Q: The target is Prevotella 2-amino-4-hydroxy-6-hydroxymethyldihydropteridine pyrophosphokinase: MKVIITLGSNYNQEENIRKAKERLKELFPNICFSEQKWTEPIGIVSDRFLNCIATFETSYPQAIIERYFKQIETELGDSHENHKNGLVRIDIDLIKYGNKTIRDIIWL

The starting minibinder is: SLSPAEVRRKSREANALKDELVARADATAERTGSASPRRAKRGMLRLLGLLDDPNDKLAALRAFERVLRGMQ

The predicted pose of the binder on its target:
Amino acid sequence: MKVIITLGSNYNQEENIRKAKERLKELFPNICFSEQKWTEPIGIVSDRFLNCIATFETSYPQAIIERYFKQIETELGDSHENHKNGLVRIDIDLIKYGNKTIRDIIWL
Amino acid sequence: SLSPAEVRRKSREANALKDELVARADATAERTGSASPRRAKRGMLRLLGLLDDPNDKLAALRAFERVLRGMQ
């Protein structure tokens, strides 16, 4: 299955993106990352976002990789409360899984 | 949902498959001289620690087996 994800961070952005990339490389050895792009926050009041797109192929089921993404977010210090208050140390969003489009990339 | 006996049986199956695939990953790393099989093994083991349902563990392990075949 071909997979497309986004990474986003508005707090300690470069370091948190770097840490997330390292954890993603562990499970997904063929992962490729785009150039990183700074954007203004959309719909919240916060520091700027640093974003990138990542692509990989996997045999892991969608639900399993989403569990792994959630764990990375938790390990980097995010919580539901932090995201609710506009603090995003790391956000890993599933965009596409195989032929299924899950969400649009809003910062492009 | 699984009965308690089915949970125990599938958990034993998952542990056996995990042990087999760990050994296979280490053997592949030795044969190829590559760090990739052991790196993928670490990621798989981290993922297994997140899963409580033995069916999810088995699905992850079967996906990992396909990863190892691609490294042969």

A: All structures and binding effects discussed here are predicted rather than measured.

Q: What's the binding outcome of L47F in binder helix 2 with A60D in helix 3?

A: The starting design has no reliable pose, so its contacts are unknown. The prediction is a reduction. The variant cannot be placed reliably either, leaving no contacts to explain the loss.

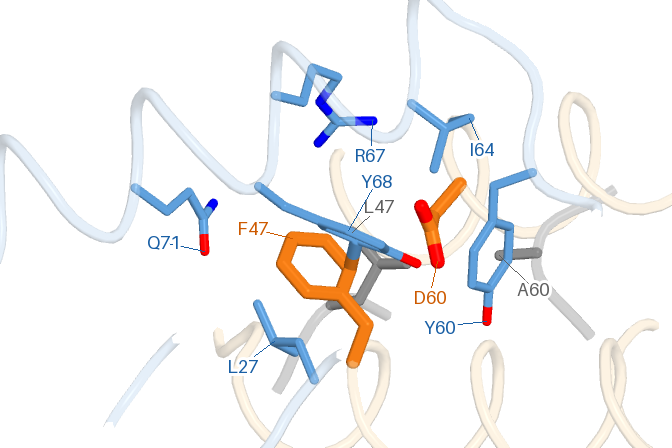
L47F and A60D near target Y60, I64 and Y68, with old side chains gray, new ones orange and target residues blue. Each close-up shows one of several predicted models, with close polar atoms joined by dashes; the discussion ignores those that don't recur across predictions.

Q: Is L47V with A63I and R66Y, both in helix 3, favourable or unfavourable?

A: Unfavourable, as modelled. Helix 3 becomes more hydrophobic, but the pose stays uncertain.

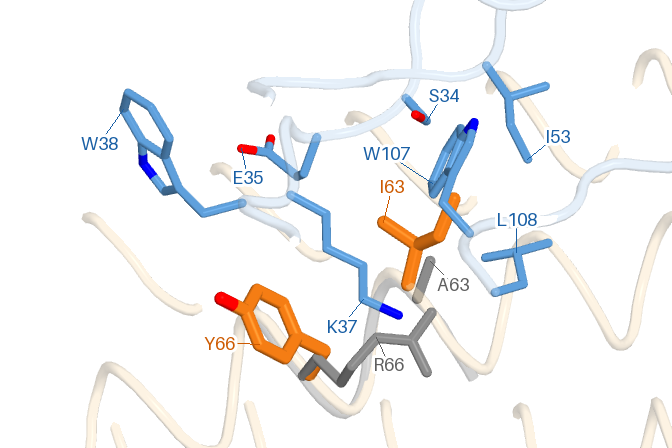
A63I and R66Y near target W38, I53 and W107, with the old binder laid onto the new pose.

Q: Rate R39K with L50R, both in helix 2: helps, hurts, or neutral?

A: It is predicted to hurt. One edit keeps a positive charge and the other adds one, but no dependable structure shows which matters.

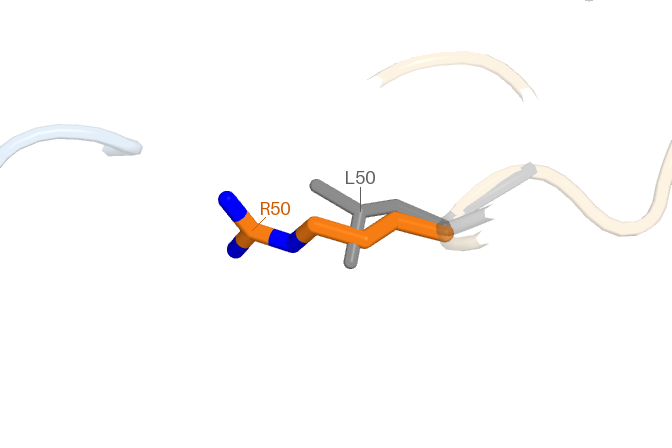
L50R, with the old binder overlaid on the new pose and no target residue close enough to draw.

Q: What consequence do L50D, F64L and R66M have for binding?

A: Predicted binding becomes weaker. Helix 2 gains an acid while helix 3 loses a ring and a positive charge; the pose, and so the cause, is unclear.

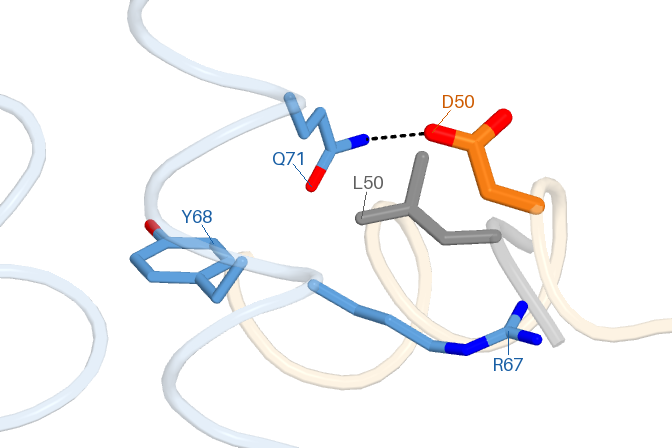
L50D near target R67, Y68 and Q71.

Q: Would ordering R46Y with A63Y give me a better binder than I have now?

A: No, a worse one is expected. Adding tyrosines to helices 2 and 3 leaves the placement unresolved.

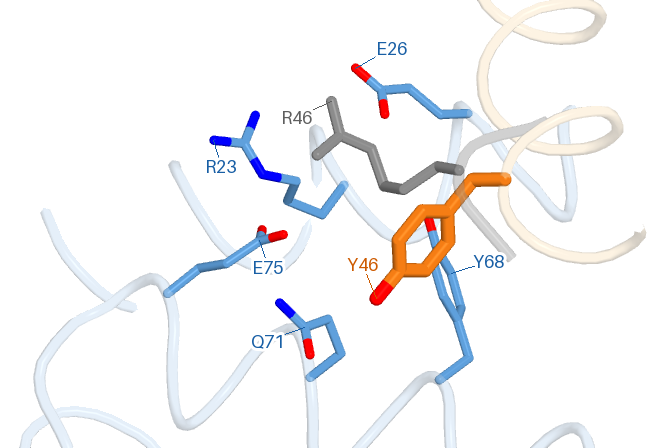
R46Y near target R23, E26 and Y68.

Q: What's the outcome of A5E and E13R in helix 1, together with L50K?

A: A reduction in computed binding, again without a trustworthy interface to interpret.

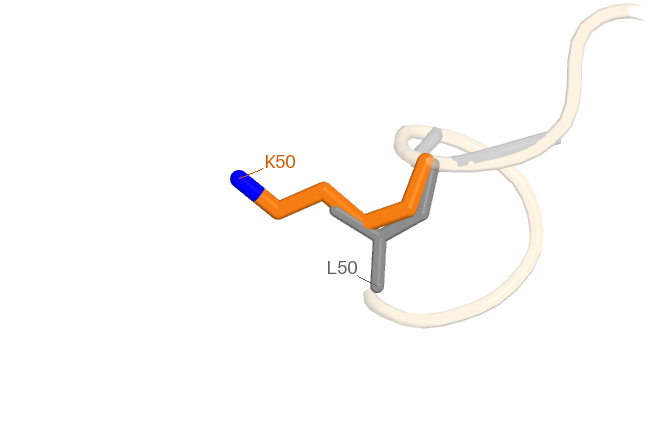
L50K, with the old binder overlaid on the new pose and no target residue within drawing range.

Q: State whether L47A with R66Q is favourable or unfavourable.

A: Unfavourable, by prediction. Both side chains shrink, but the uncertain pose offers no explanation. The starting design remains the current lead.

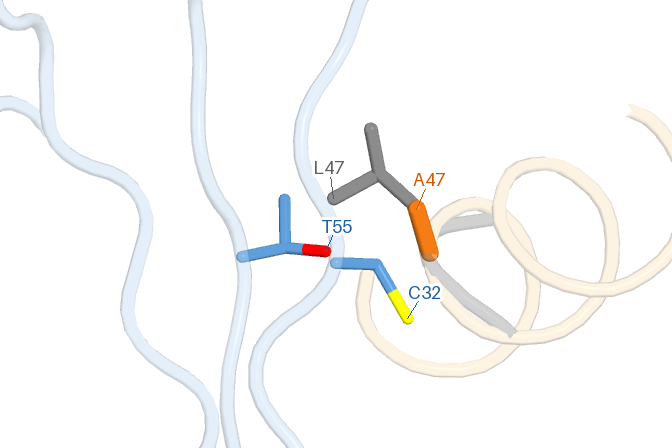
L47A near target C32 and T55, with the old binder laid onto the new pose.

Q: Does L50A, with V67E in helix 3, help, hurt, or make no difference?

A: Neither old residue has known contacts. The pair is predicted to help greatly, and this variant becomes the current lead. In a now well-defined pose, binder A50 rests against target Q71. Binder E67 hydrogen-bonds to the backbone and side chain of target S59 and lies against S59 and Y60.

Glutamate probably gives this target loop the hydrogen-bond acceptors that valine's side chain lacks. Alanine may fit beside Q71 more easily than leucine or the charged residues tried earlier. The edits arrive together, so neither earns sole credit.

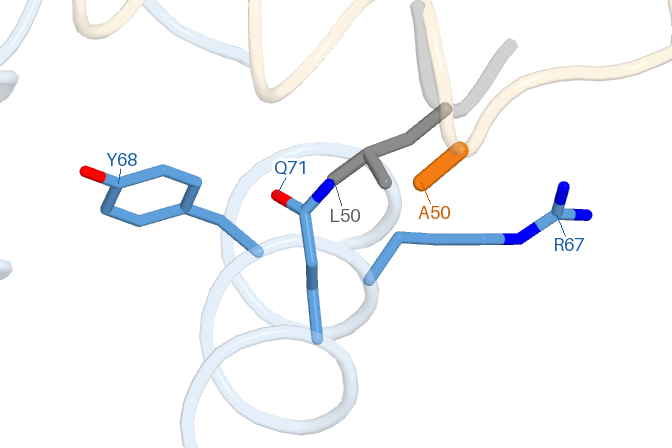
L50A near target R67, Y68 and Q71.

Q: What do R39E and L47F, both in helix 2, do to binding?

A: In the current lead, R39 leans on target E26, and L47 nestles among target Y60, I64 and Y68. Predicted binding becomes far weaker, and the pose is no longer reliable. Glutamate may repel E26, and phenylalanine may crowd the hydrophobic patch.

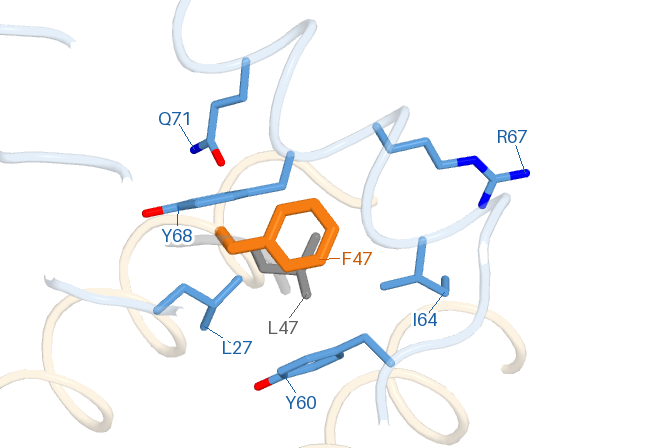
L47F near target L27, Y60, I64 and Y68.

Q: Would ordering A60V with E67V give me a better binder?

A: Binder A60 only grazes target Y60 and I64, while E67 bonds to target S59. No, a far worse binder is predicted. V60 sits more fully against Y60 and I64, but V67 merely brushes target P29. Elsewhere, binder L47 and M71 gain contact with target L27 and P29, respectively. Binder A50 leaves target Q71, D56 loses its salt bridge to target R67, and R66 loses its bond to the S59 backbone. The added packing apparently cannot replace the lost polar contacts, though either edit could be responsible.

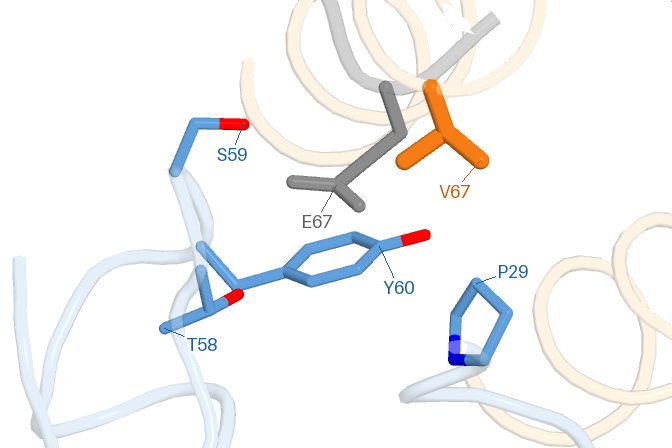
E67V near target P29, S59 and Y60.

Q: What's the binding outcome of F64W, E67H and M71V, all in helix 3?

A: Binder F64 and M71 lightly touch target Y60 and P29, respectively, and E67 holds target S59. A large reduction is predicted, with no dependable pose. Losing glutamate's hydrogen bonds is a plausible cause, but so is tryptophan's bulk.

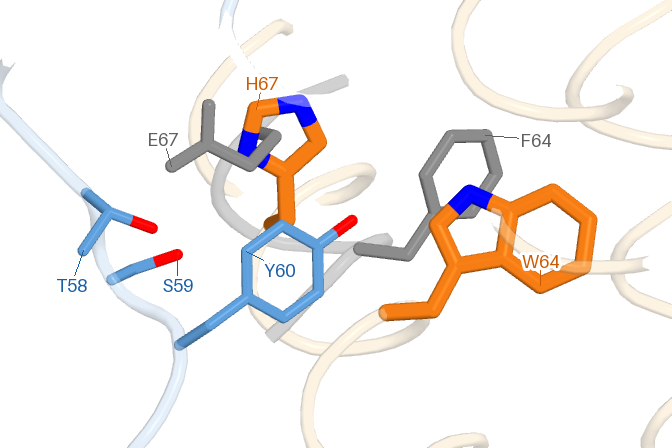
E67H and F64W near target T58, S59 and Y60.

Q: Is R42A in helix 2, with A63T, favourable or unfavourable?

A: Binder R42 forms a salt bridge with target E26, and A63 sits against target S59 and Y60. The prediction is unfavourable. A42 hardly reaches E26, while T63 keeps alanine's partners. Target R67 trades its salt bridge with binder D56 for one with D52 and a bond to the A50 backbone. Binder R46 gains contact with target Y68 but loses its backbone bond to Q71, and binder R66 releases the S59 backbone. Removing the charge beside E26 may be costly, or threonine may nudge the interface.

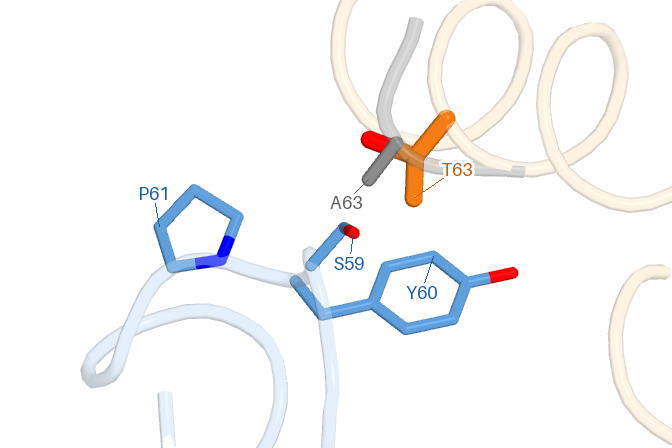
A63T near target S59, Y60 and P61.

Q: Rate A63Y with E67T: helps, hurts, or neutral?

A: Both old residues contact target S59 and Y60. The pair hurts badly in the prediction, and the pose becomes uncertain. Tyrosine may be too large for alanine's space, and threonine too short to bond as glutamate does.

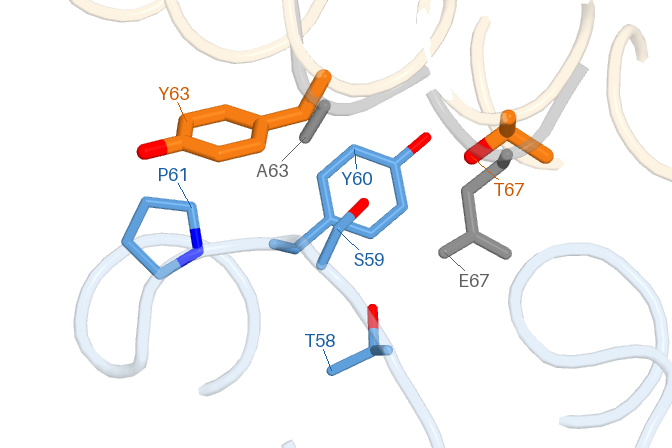
A63Y and E67T near target S59, Y60 and P61.

Q: What consequence do R66Q and E67Q have?

A: Binder R66 and E67 both bond to the backbone of target S59, and E67 also to its side chain. Predicted binding becomes stronger, making this the current lead. Q66 now rests on S59, Q67 bonds to the backbone of target L27, and the binder's A63 backbone picks up a hydrogen bond to S59.

The target loop thus keeps a polar partner. Unlike glutamate, glutamine's side chain can donate a hydrogen bond, which may explain the link to L27. Which edit drives the gain is unresolved.

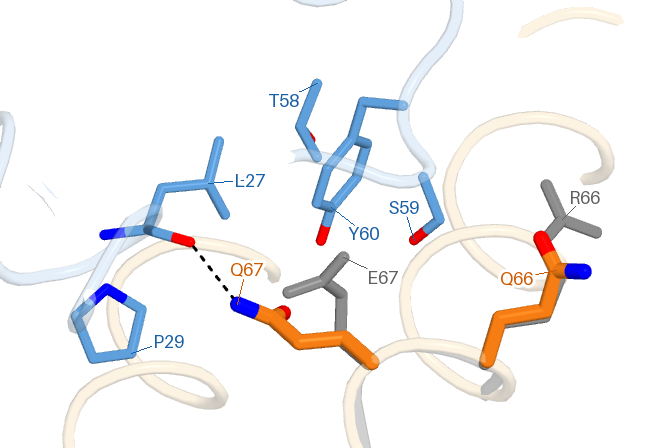
E67Q and R66Q near target L27, P29 and S59.

Q: Would ordering L47V, with D56E in helix 3, give me a better binder?

A: Binder L47 contacts target Y60, I64 and Y68, while D56 touches I64 and pairs with target R67. No, a far worse binder is expected. V47 touches target L27 and Y68 but loses Y60 and I64. E56 keeps the salt bridge yet also leaves I64. The likely cost is poorer packing on this patch, even though each edit preserves its residue's chemical class.

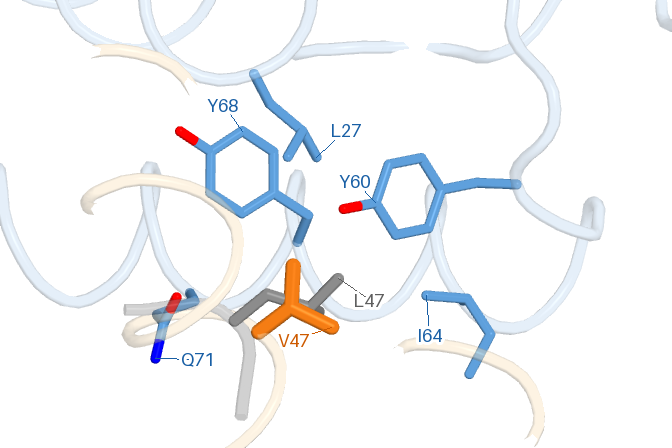
L47V near target L27, Y60, I64 and Y68.

Q: What's the outcome of A5E with A35S, in helices 1 and 2?

A: Neither alanine touches the target consistently. No meaningful shift is predicted, so the current lead stands. The new residues also lack steady contacts, which probably explains the tolerance, although binder R39 loses its contact with target E26.

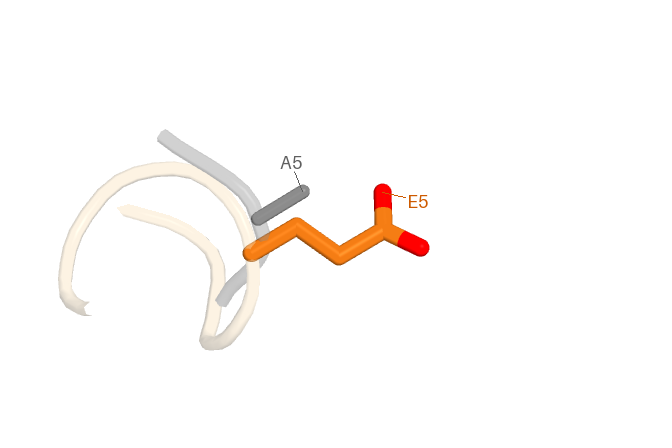
A5E, with no target residue close enough to draw.

Q: State whether S36V and A40S in helix 2, with Q67E, are favourable or unfavourable.

A: Binder S36 skims target P29, A40 makes a backbone-to-backbone hydrogen bond with target E26, and Q67 bonds to target L27. Favourable, as modelled, and the variant becomes the current lead. V36 settles against P29, while S40 only brushes E26 and L27. E67 regains its bonds to target S59 and its packing on S59 and Y60, as binder A63 loses its bond and Q66 its contact with S59. Valine against the nonpolar proline ring is a plausible gain, but its effect cannot be separated from the other edits.

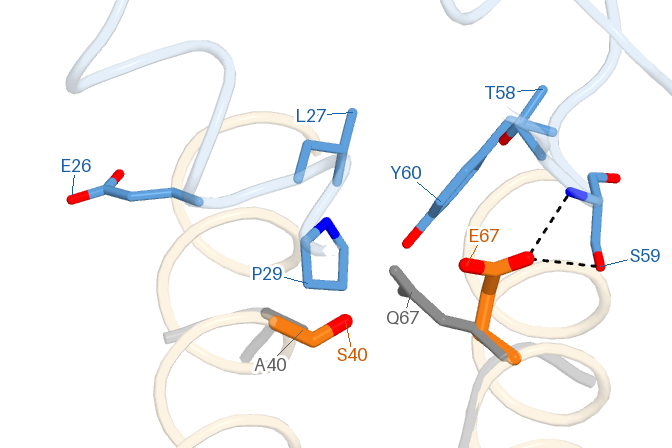
Q67E and A40S near target E26, L27, S59 and Y60.

Q: Which design is best overall?

A: The current lead, carrying S36V, A40S, L50A, R66Q and V67E, has a confident modelled interface and is predicted to bind far better than the start: SLSPAEVRRKSREANALKDELVARADATAERTGSAVPRRSKRGMLRLLGALDDPNDKLAALRAFEQELRGMQ

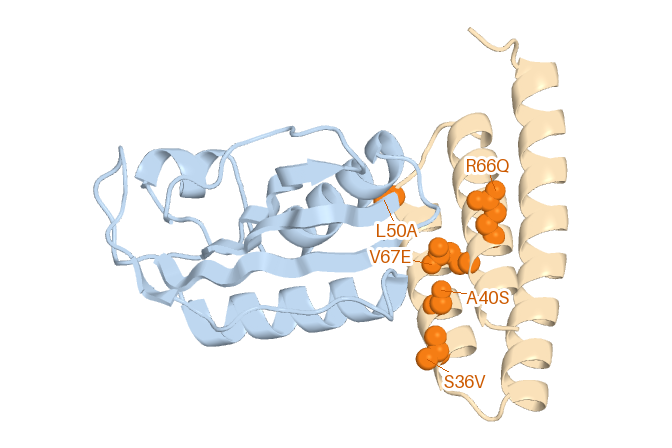
The final complex, with the target pale blue, the binder pale orange and side chains that differ from the start as orange spheres.

Q: What does this target want from a binder?

A: The predictions favour a hydrophobic centre with polar edges. Binder L47 fills the patch formed by target L27, Y60, I64 and Y68, with binder L51 against target I64 and R67, and binder V36 on target P29. Small side chains appear to suit binder position 50, facing target Q71, and position 63, facing target S59 and Y60.

At the edges, they favour binder D56 paired with target R67, and arginines around target E26: binder R39 packs there, and R46 forms a salt bridge despite lying near the like charge of target R23. Binder position 67 does best with a long hydrogen-bonding side chain, either glutamate for target S59 or glutamine for the target L27 backbone.

The predictions disfavour variants that resize binder L47, lengthen D56, enlarge A60 or A63, remove the arginines near target E26, or put valine, threonine or histidine at position 67. Every variant combines edits, so these preferences for single positions remain inferences.